# Mutations in a nanobody designed against a bacterial toxin

The target is a bacterial toxin, or possibly one domain of it.

Target sequence: MAIEFTDSAGKHGFTREDAIHAMQTPEVFTPHFDHSRTSGPDVAAWVGPARGGRTIEVFATLVPPDTVTVFHCMDVRATTIAKLNGERA

Starting nanobody, numbered sequentially rather than by an antibody scheme: EVQLVESGGGLVQPGGSLRLSCAASGFTVGYYYTSWVRQAPGKGLEWIGRILVYGITNYNPSLQSLVTISRDNSKNTLYLQMNSLRAEDTATYYCARRGIGSSEYAYWGQGTTVTVSS

Modelled complex:
Amino acid sequence: MAIEFTDSAGKHGFTREDAIHAMQTPEVFTPHFDHSRTSGPDVAAWVGPARGGRTIEVFATLVPPDTVTVFHCMDVRATTIAKLNGERA
Amino acid sequence: EVQLVESGGGLVQPGGSLRLSCAASGFTVGYYYTSWVRQAPGKGLEWIGRILVYGITNYNPSLQSLVTISRDNSKNTLYLQMNSLRAEDTATYYCARRGIGSSEYAYWGQGTTVTVSS
């Protein structure tokens, strides 16, 4: 499995290692967090600890056969928590 | 709607074994952090163990040799296997899912009762 980390994924000060740590020990993982507005792959989400212990959200696209492209990594947001808990706007 | 339903409780003799089930609906059980917890009559809640995303398990050290948690994703169901049961294992057994970003269990089943008695 190849994990790619875009420039945008790093803009909130978390590293590739932070994202990988959360992806290895998540509170939640879903491959169907959000679906593409086009026919592209769904957005997968992890919520879990960064290496310093802060709870972060990690969003990626899962590209067959085994590439994970992380495009978003930041402190977990209340809106993300609500969506993952099944709460509706 | 998130729901958890425990089953499989009943009367069992000391030294016996029992397998409890927790059927989940409204979420995929394999994607979420889910635990087994029990409450003996007149006692507080006692954490038994959990199954993490990706199938890794952690147990209460005092119960580790007696219990096994497993998951069947095709049935969206968690299991608690209990062995060498003693009278002190008499309790109501719950499965519970944490609210994400919280240390608190937000989603509980109604529980299933296990009685260990001759």

All structures and binding outcomes here are computational predictions, and none comes from an assay.

(1) The interface for the binder carrying Tyr31 to Arg and Tyr107 to Lys is predicted to be worse than that of the running best, here the starting design. Tyr31, in CDR1, makes a backbone-to-backbone hydrogen bond with target Phe29 and lies against Phe29, Thr30 and Pro31. Binder Tyr107, in CDR3, only grazes target Asn85. The mutant cannot be placed reliably, so its contacts are unknown, and neither mutation can be singled out.

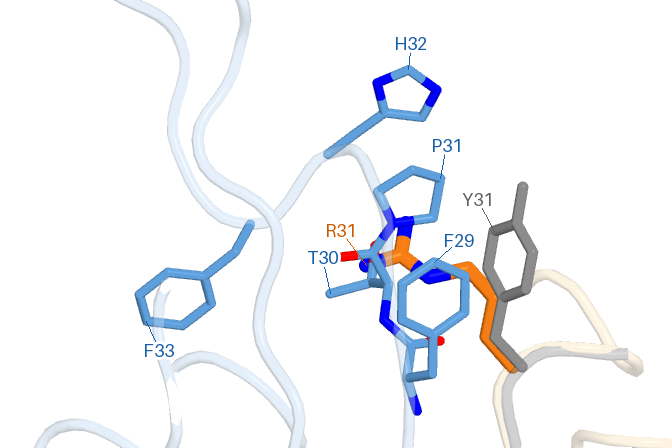
Tyr31 to Arg, overlaid on the earlier pose, with the old side chain in gray, the new one in orange and target Phe29 through Phe33 in blue. Dashes in these pictures mark polar contacts in a single prediction; the text goes by what most predictions agree on, which may be fewer bonds.

(2) The mutant with Tyr31 to Trp and Tyr32 to Phe is predicted to bind more tightly than the running best. Trp31 keeps the backbone bond to target Phe29 and covers Phe29 and Thr30, though not Pro31. Binder Phe32 stays against target Val28 and, lacking a hydroxyl, trades a hydrogen bond to the Leu84 backbone for packing against that residue. Elsewhere, binder Tyr54 gains target Phe29 and binder Ile100 loses target Asn85. Less polar rings plausibly suit this largely hydrophobic patch. Both mutations are carried forward.

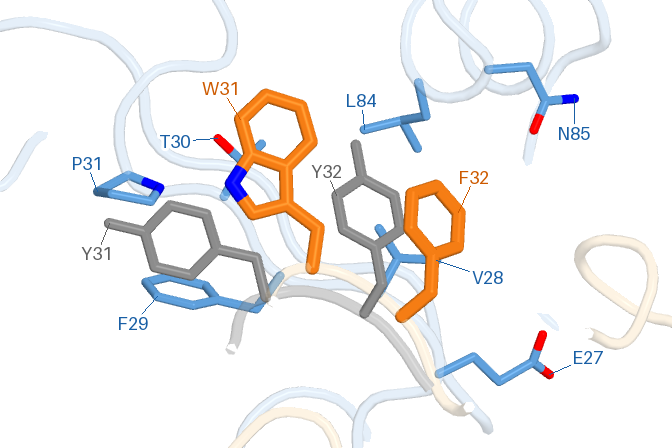
Tyr31 to Trp and Tyr32 to Phe, with target Val28, Phe29, Thr30 and Leu84.

(3) On its own, Tyr107 to Thr appears to disfavor predicted binding. Tyr107 only brushes target Asn85, and the mutant has no dependable pose, so the contacts do not explain the loss.

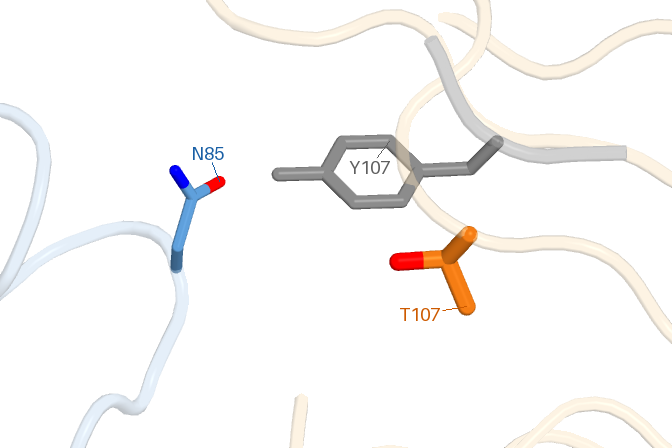
Tyr107 to Thr, with target Asn85.

(4) The modelled interface for Phe32 to Leu with Tyr107 to Phe is likely worse than that of the running best. Leucine removes the ring resting on target Val28 and Leu84, while phenylalanine removes the hydroxyl from a residue bordering target Asn85. Either could matter, and the mutant's placement is too uncertain to show new contacts.

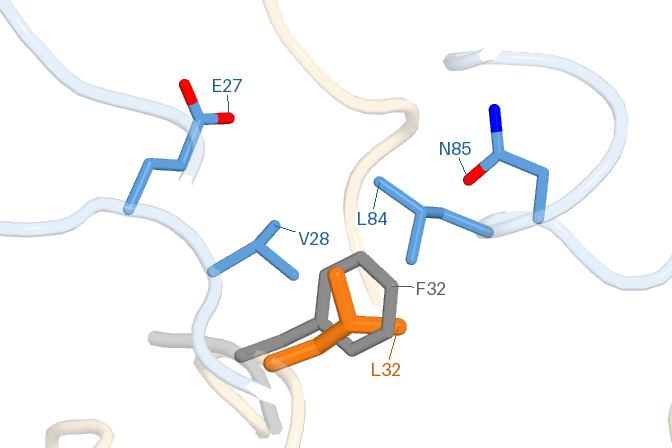
Phe32 to Leu, with target Glu27, Val28, Leu84 and Asn85.

(5) The Trp31 to Lys mutant is expected to bind far less tightly than the running best. A flexible, charged chain replaces the broad ring over target Phe29 and Thr30, and no reliable pose emerges. Together with the earlier arginine mutant, this suggests that a long positive side chain is a poor substitute for an aromatic one on this target strand.

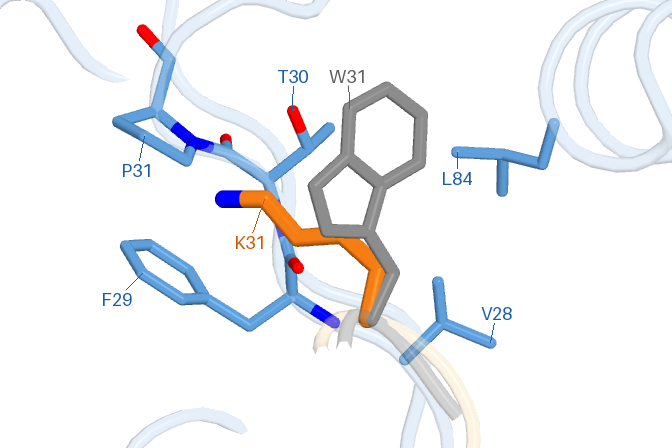
Trp31 to Lys, overlaid on the earlier pose, with target Phe29, Thr30 and Pro31.

(6) Together, Gly26 to Asn and Trp31 to Ile appear to disfavor predicted binding strongly. Gly26, in CDR1, lies at the fringe of target Asn85 and Gly86, whereas Trp31 sits directly on the target strand. The mutant's contacts are unresolved. Hydrophobicity without a ring may be insufficient at position 31, although the glycine replacement could also contribute.

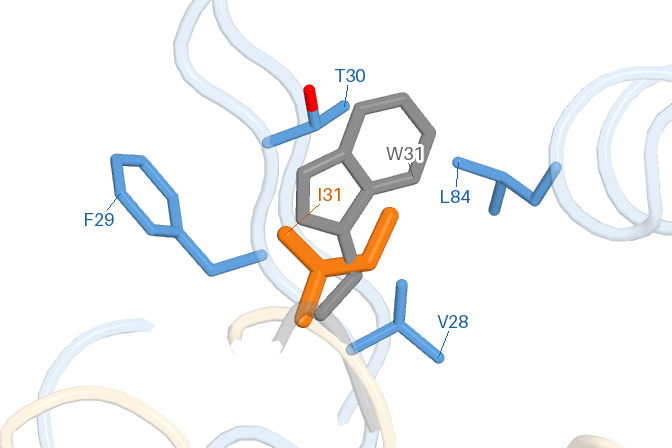
Trp31 to Ile, with target Val28, Phe29, Thr30 and Leu84.

(7) The computed interface for Gly26 to Phe with Ile56 to Ala is likely better than that of the running best. Phe26 only skims target Asn85 and Gly86, as glycine does, and position 56 in CDR2 has no lasting target contact with either side chain. Elsewhere, binder Tyr107 gains a hydrogen bond to target Asn85, and binder Val53 loses target Val28. The benefit may be indirect and cannot be assigned to one mutation. Both are carried forward.

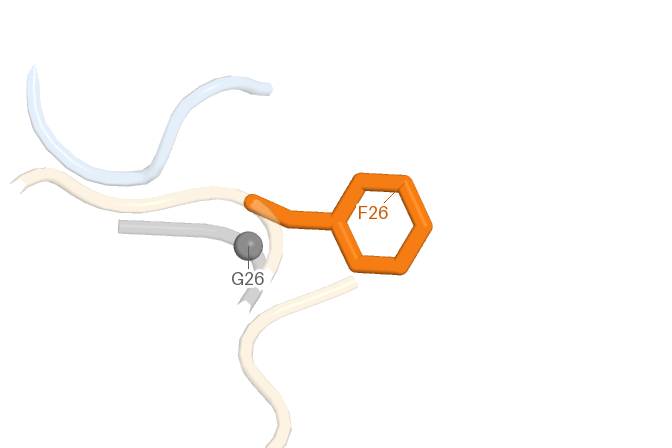
Gly26 to Phe, with no target residue near enough to be drawn.

(8) The Ile100 to Asn mutant is predicted to bind far less tightly than the running best. Ile100, in CDR3, nestles among target Val28, Val47, Ile81 and Leu84, where strands meet a helix. The mutant cannot be positioned with confidence. Asparagine is similar in size, but its amide probably finds few hydrogen-bond partners among these nonpolar side chains.

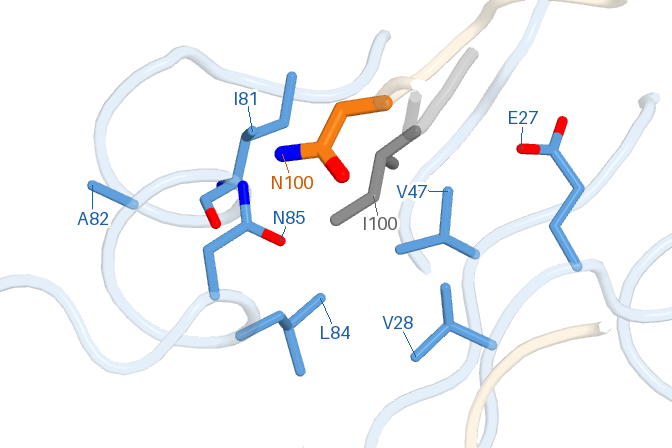
Ile100 to Asn, overlaid on the earlier pose, with target Val28, Val47, Ile81 and Leu84.

(9) As a pair, Phe32 to Arg and Gly101 to Leu appear to disfavor predicted binding. Arg32 keeps target Val28 but hydrogen-bonds to the Leu84 backbone instead of packing there. Leu101, in CDR3, retains its backbone bond to target Glu27 and reaches Thr55 and Ile81. Binder Trp31 and Tyr33 gain target Pro31 and Pro26, respectively, while binder Tyr54, Ile100 and Tyr107 lose target Phe29, Val47 and Asn85. The added contacts apparently fail to offset those disturbed.

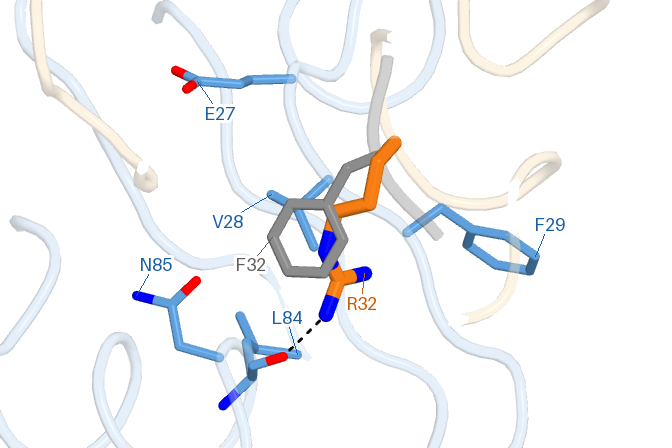
Phe32 to Arg, with target Val28, Leu84 and their neighbors.

(10) The predicted interface for Tyr33 to Glu is likely far better than that of the running best. Tyr33, in CDR1, leans on target Glu27, whereas Glu33 hardly meets it, and binder Val53 regains target Val28. A smaller side chain may let the neighboring loop settle, but the contacts do not explain so large a gain, especially with two acidic residues close together. The mutation is carried forward.

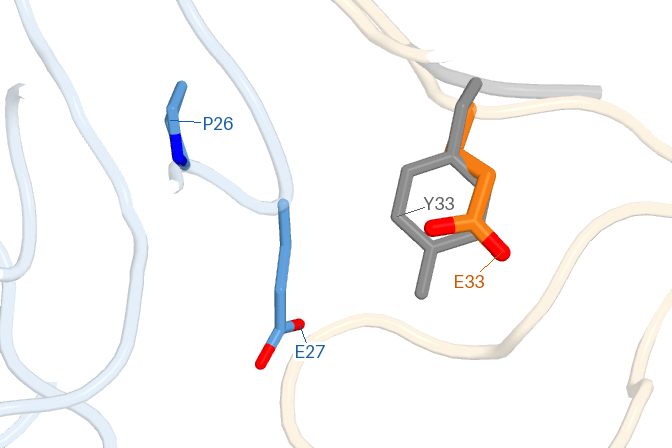
Tyr33 to Glu, with target Pro26 and Glu27.

(11) The mutant with Tyr54 to Phe and Arg98 to Thr is expected to bind far less tightly than the running best. Tyr54, in CDR2, hydrogen-bonds to the target's Met23 backbone and Trp46, and lies against Gln24, Pro26 and Phe29. Phe54 keeps only target Pro26 and Phe29. Binder Arg98, in CDR3, forms a salt bridge with target Glu27 in the starting design but now only grazes it, and Thr98 makes no steady contact. The lost hydrogen bonds are a plausible cost, though the two effects are not separated here.

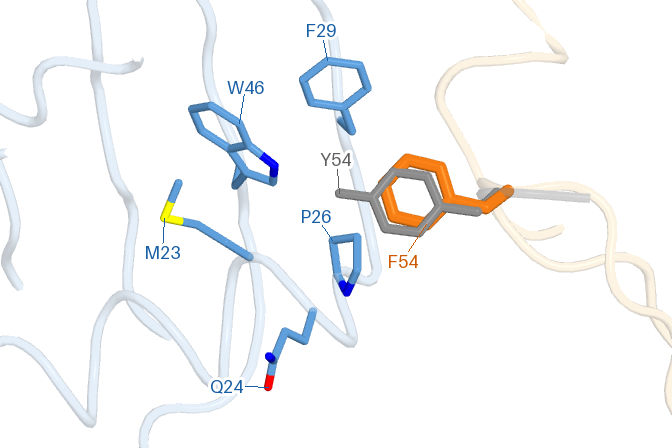
Tyr54 to Phe, with target Met23, Gln24, Pro26, Phe29 and Trp46.

(12) Together, Ile100 to Val and Ser102 to Gly appear to weaken predicted binding greatly. Valine, one carbon shorter, keeps target Val28, Val47 and Ile81 but loses Leu84. Binder position 102 remains at the margin of target Glu27. Poorer filling of the hydrophobic site and a more flexible CDR3 are both possible causes.

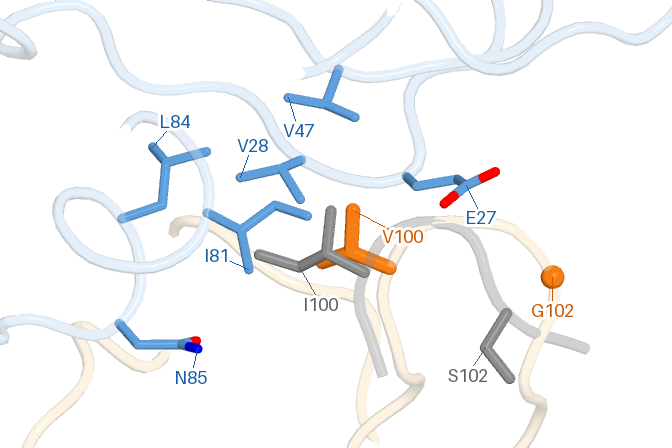
Ile100 to Val and Ser102 to Gly, with target Glu27, Val28, Val47, Ile81 and Leu84.

(13) The modelled interface for Val53 to Leu with Ile100 to Tyr is likely far worse than that of the running best. Val53, in CDR2, fits against target Pro26, Val28 and Phe29, and binder Ile100 also meets Val28. Enlarging both side chains may crowd the interface, but there is no trustworthy pose to confirm this.

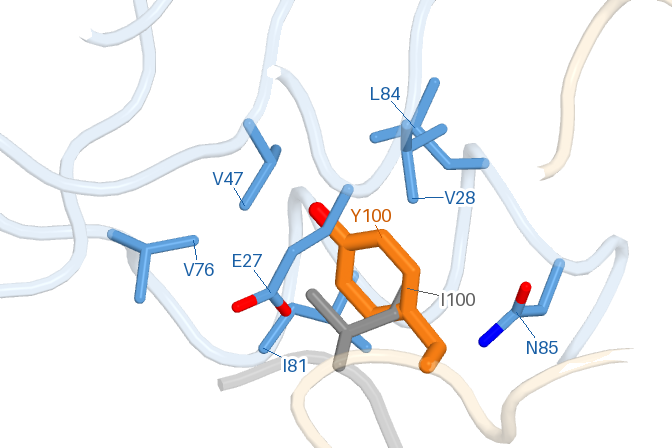
Ile100 to Tyr, with target Val28, Val47, Val76, Ile81 and Leu84.

(14) The mutant with Trp31 to Tyr and Ile100 to Val is predicted to bind far less tightly than the running best. Tyr31 keeps the tryptophan's contacts and adds target Pro31. Val100 keeps the isoleucine's partners, this time including target Leu84, and adds packing and a backbone hydrogen bond with Asn85. However, binder Val53 and Tyr54 both lose target Phe29. That loss, or a looser fit of the smaller side chains, may outweigh the gains.

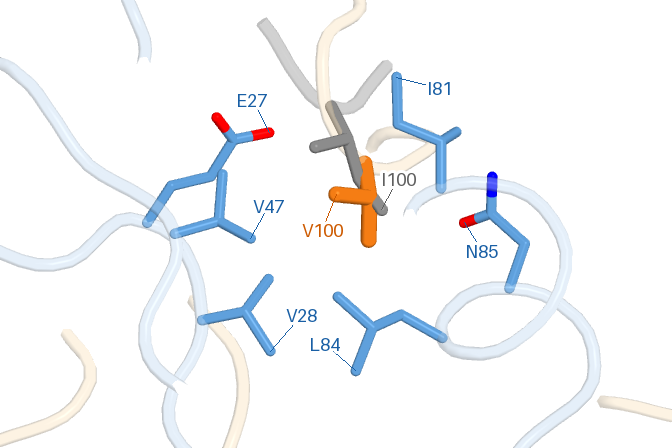
Ile100 to Val, with target Val28, Val47, Ile81, Leu84 and Asn85.

(15) On its own, Ile100 to Met appears to disfavor predicted binding. Methionine reaches the same target residues, Val28, Val47, Ile81 and Leu84, so the contacts alone do not account for the difference. The stiffer, branched isoleucine may match the site more closely and lose less freedom on binding.

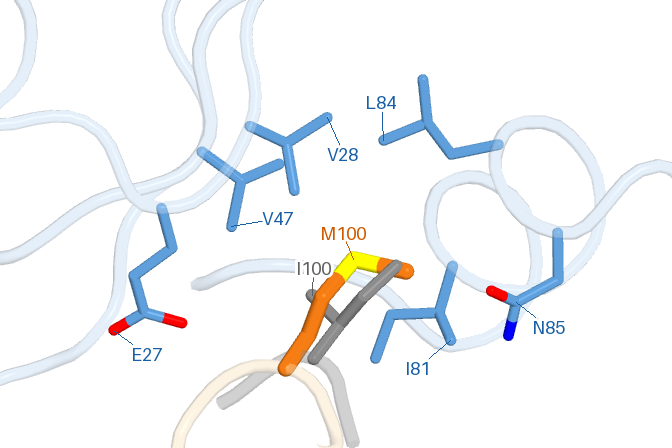
Ile100 to Met, with target Val28, Val47, Ile81 and Leu84.

(16) The computed interface for Tyr54 to Met with Gly101 to His is likely far worse than that of the running best. Met54 retains only target Pro26, giving up the hydrogen bonds to Met23 and Trp46. His101 keeps the backbone bond to target Glu27, hydrogen-bonds to Thr55 and rests against Thr55 and Val76. Binder Trp31 gains target Pro31, while binder Phe32 loses target Leu84. Again, new contacts from position 101 seem unable to compensate for losses elsewhere.

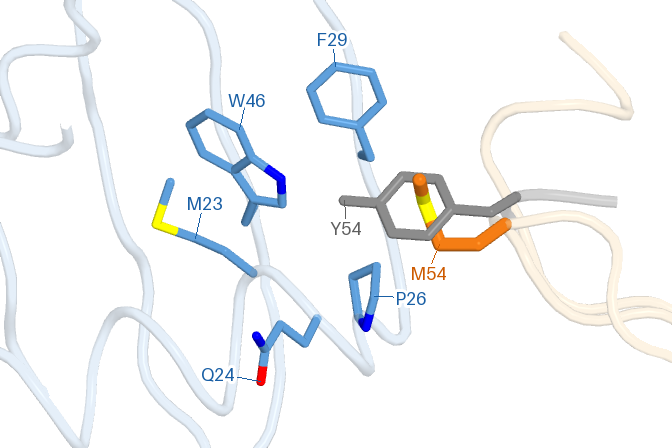
Tyr54 to Met, with target Met23, Gln24, Pro26, Phe29 and Trp46.

(17) Taken alone, Tyr54 to Phe gives a mutant expected to bind less tightly than the running best. The ring stays on target Pro26 and Phe29, but the Gln24 contact and the hydrogen bonds to Met23 and Trp46 disappear. This isolates the value of the hydroxyl. The drop is smaller than in mutant 11, suggesting that Arg98 to Thr carries a cost there too.

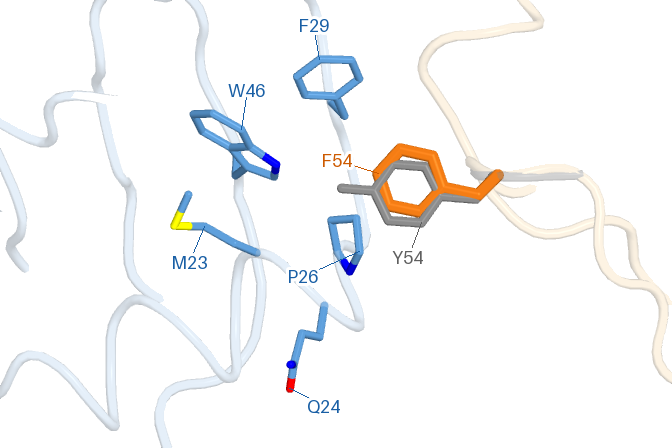
Tyr54 to Phe, with target Met23, Gln24, Pro26, Phe29 and Trp46.

(18) In combination, Val53 to Phe and Arg97 to Asn appear to disfavor predicted binding strongly. A ring may be too bulky where Val53 meets target Pro26, Val28 and Phe29. In CDR3, asparagine may be too short to reproduce the hydrogen bond from Arg97 to target Asn85. Both readings are tentative because the mutant's position is unresolved.

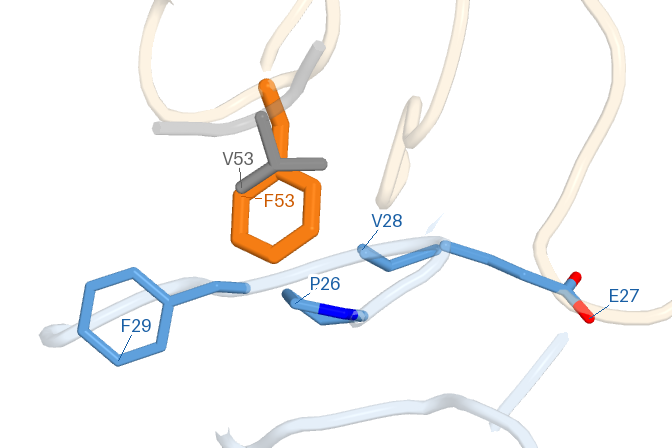
Val53 to Phe, overlaid on the earlier pose, with target Pro26 through Phe29.

(19) The predicted interface for Phe26 to Tyr with Arg97 to Tyr is likely far worse than that of the running best. Phe26 is peripheral, whereas Arg97 hydrogen-bonds to target Asn85, and the mutant yields no reliable pose. Replacing the arginine is the more plausible cause, but neither mutant at position 97 isolates it.

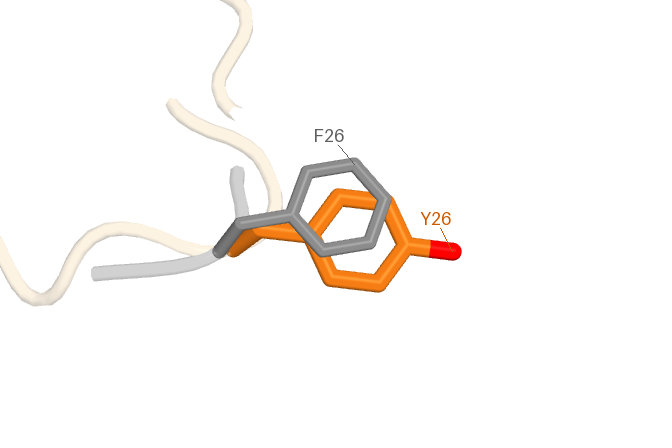
Phe26 to Tyr, overlaid on the earlier pose, with no target residue near enough to be drawn.

The best design overall is mutant 10, which carries Gly26 to Phe, Tyr31 to Trp, Tyr32 to Phe, Tyr33 to Glu and Ile56 to Ala. It is predicted to bind far better than the starting design, and its interface is modelled with moderate confidence.

Final sequence: EVQLVESGGGLVQPGGSLRLSCAASFFTVGWFETSWVRQAPGKGLEWIGRILVYGATNYNPSLQSLVTISRDNSKNTLYLQMNSLRAEDTATYYCARRGIGSSEYAYWGQGTTVTVSS

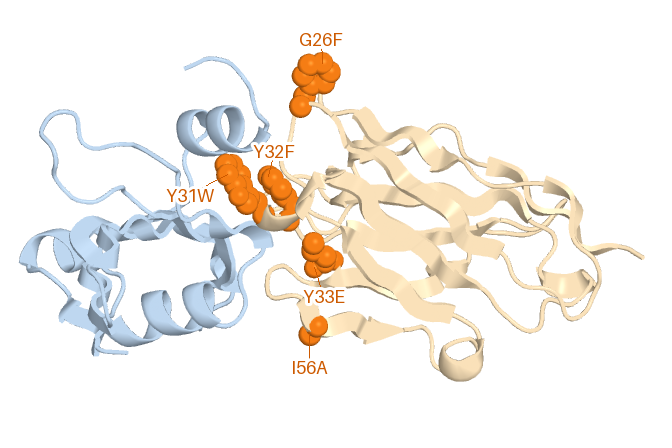
The final complex, with the target in pale blue, the binder in pale orange and the side chains that differ from the start as orange spheres.

The predictions favor a binder that covers the hydrophobic surface around target Val28 and Phe29 with closely fitted side chains and hydrogen-bonds at its edges. In CDR1, they favor the aromatic pair Trp31 and Phe32, the first pairing its backbone with target Phe29 and the second bridging target Val28 and Leu84. In CDR2, they favor a compact Val53 beside Tyr54, whose hydroxyl reaches target Met23 and Trp46. In CDR3, they favor Ile100 against target Val28, Val47, Ile81 and Leu84, and Arg97 bonded to target Asn85, with Arg98, Gly101 and Tyr107 retained. Glu33 is strongly preferred to tyrosine, and Phe26 with Ala56 helps, although the contacts explain neither gain well.

The predictions disfavor lysine at binder position 31, loss of the hydroxyl at 54, a polar or more flexible residue at 100, and threonine at 107. Paired mutations also argue, less directly, against enlarging Val53, shortening Ile100 or replacing Arg97. Extra contacts are not favored in these mutants when they come at the expense of the established fit around binder Tyr54 and Ile100.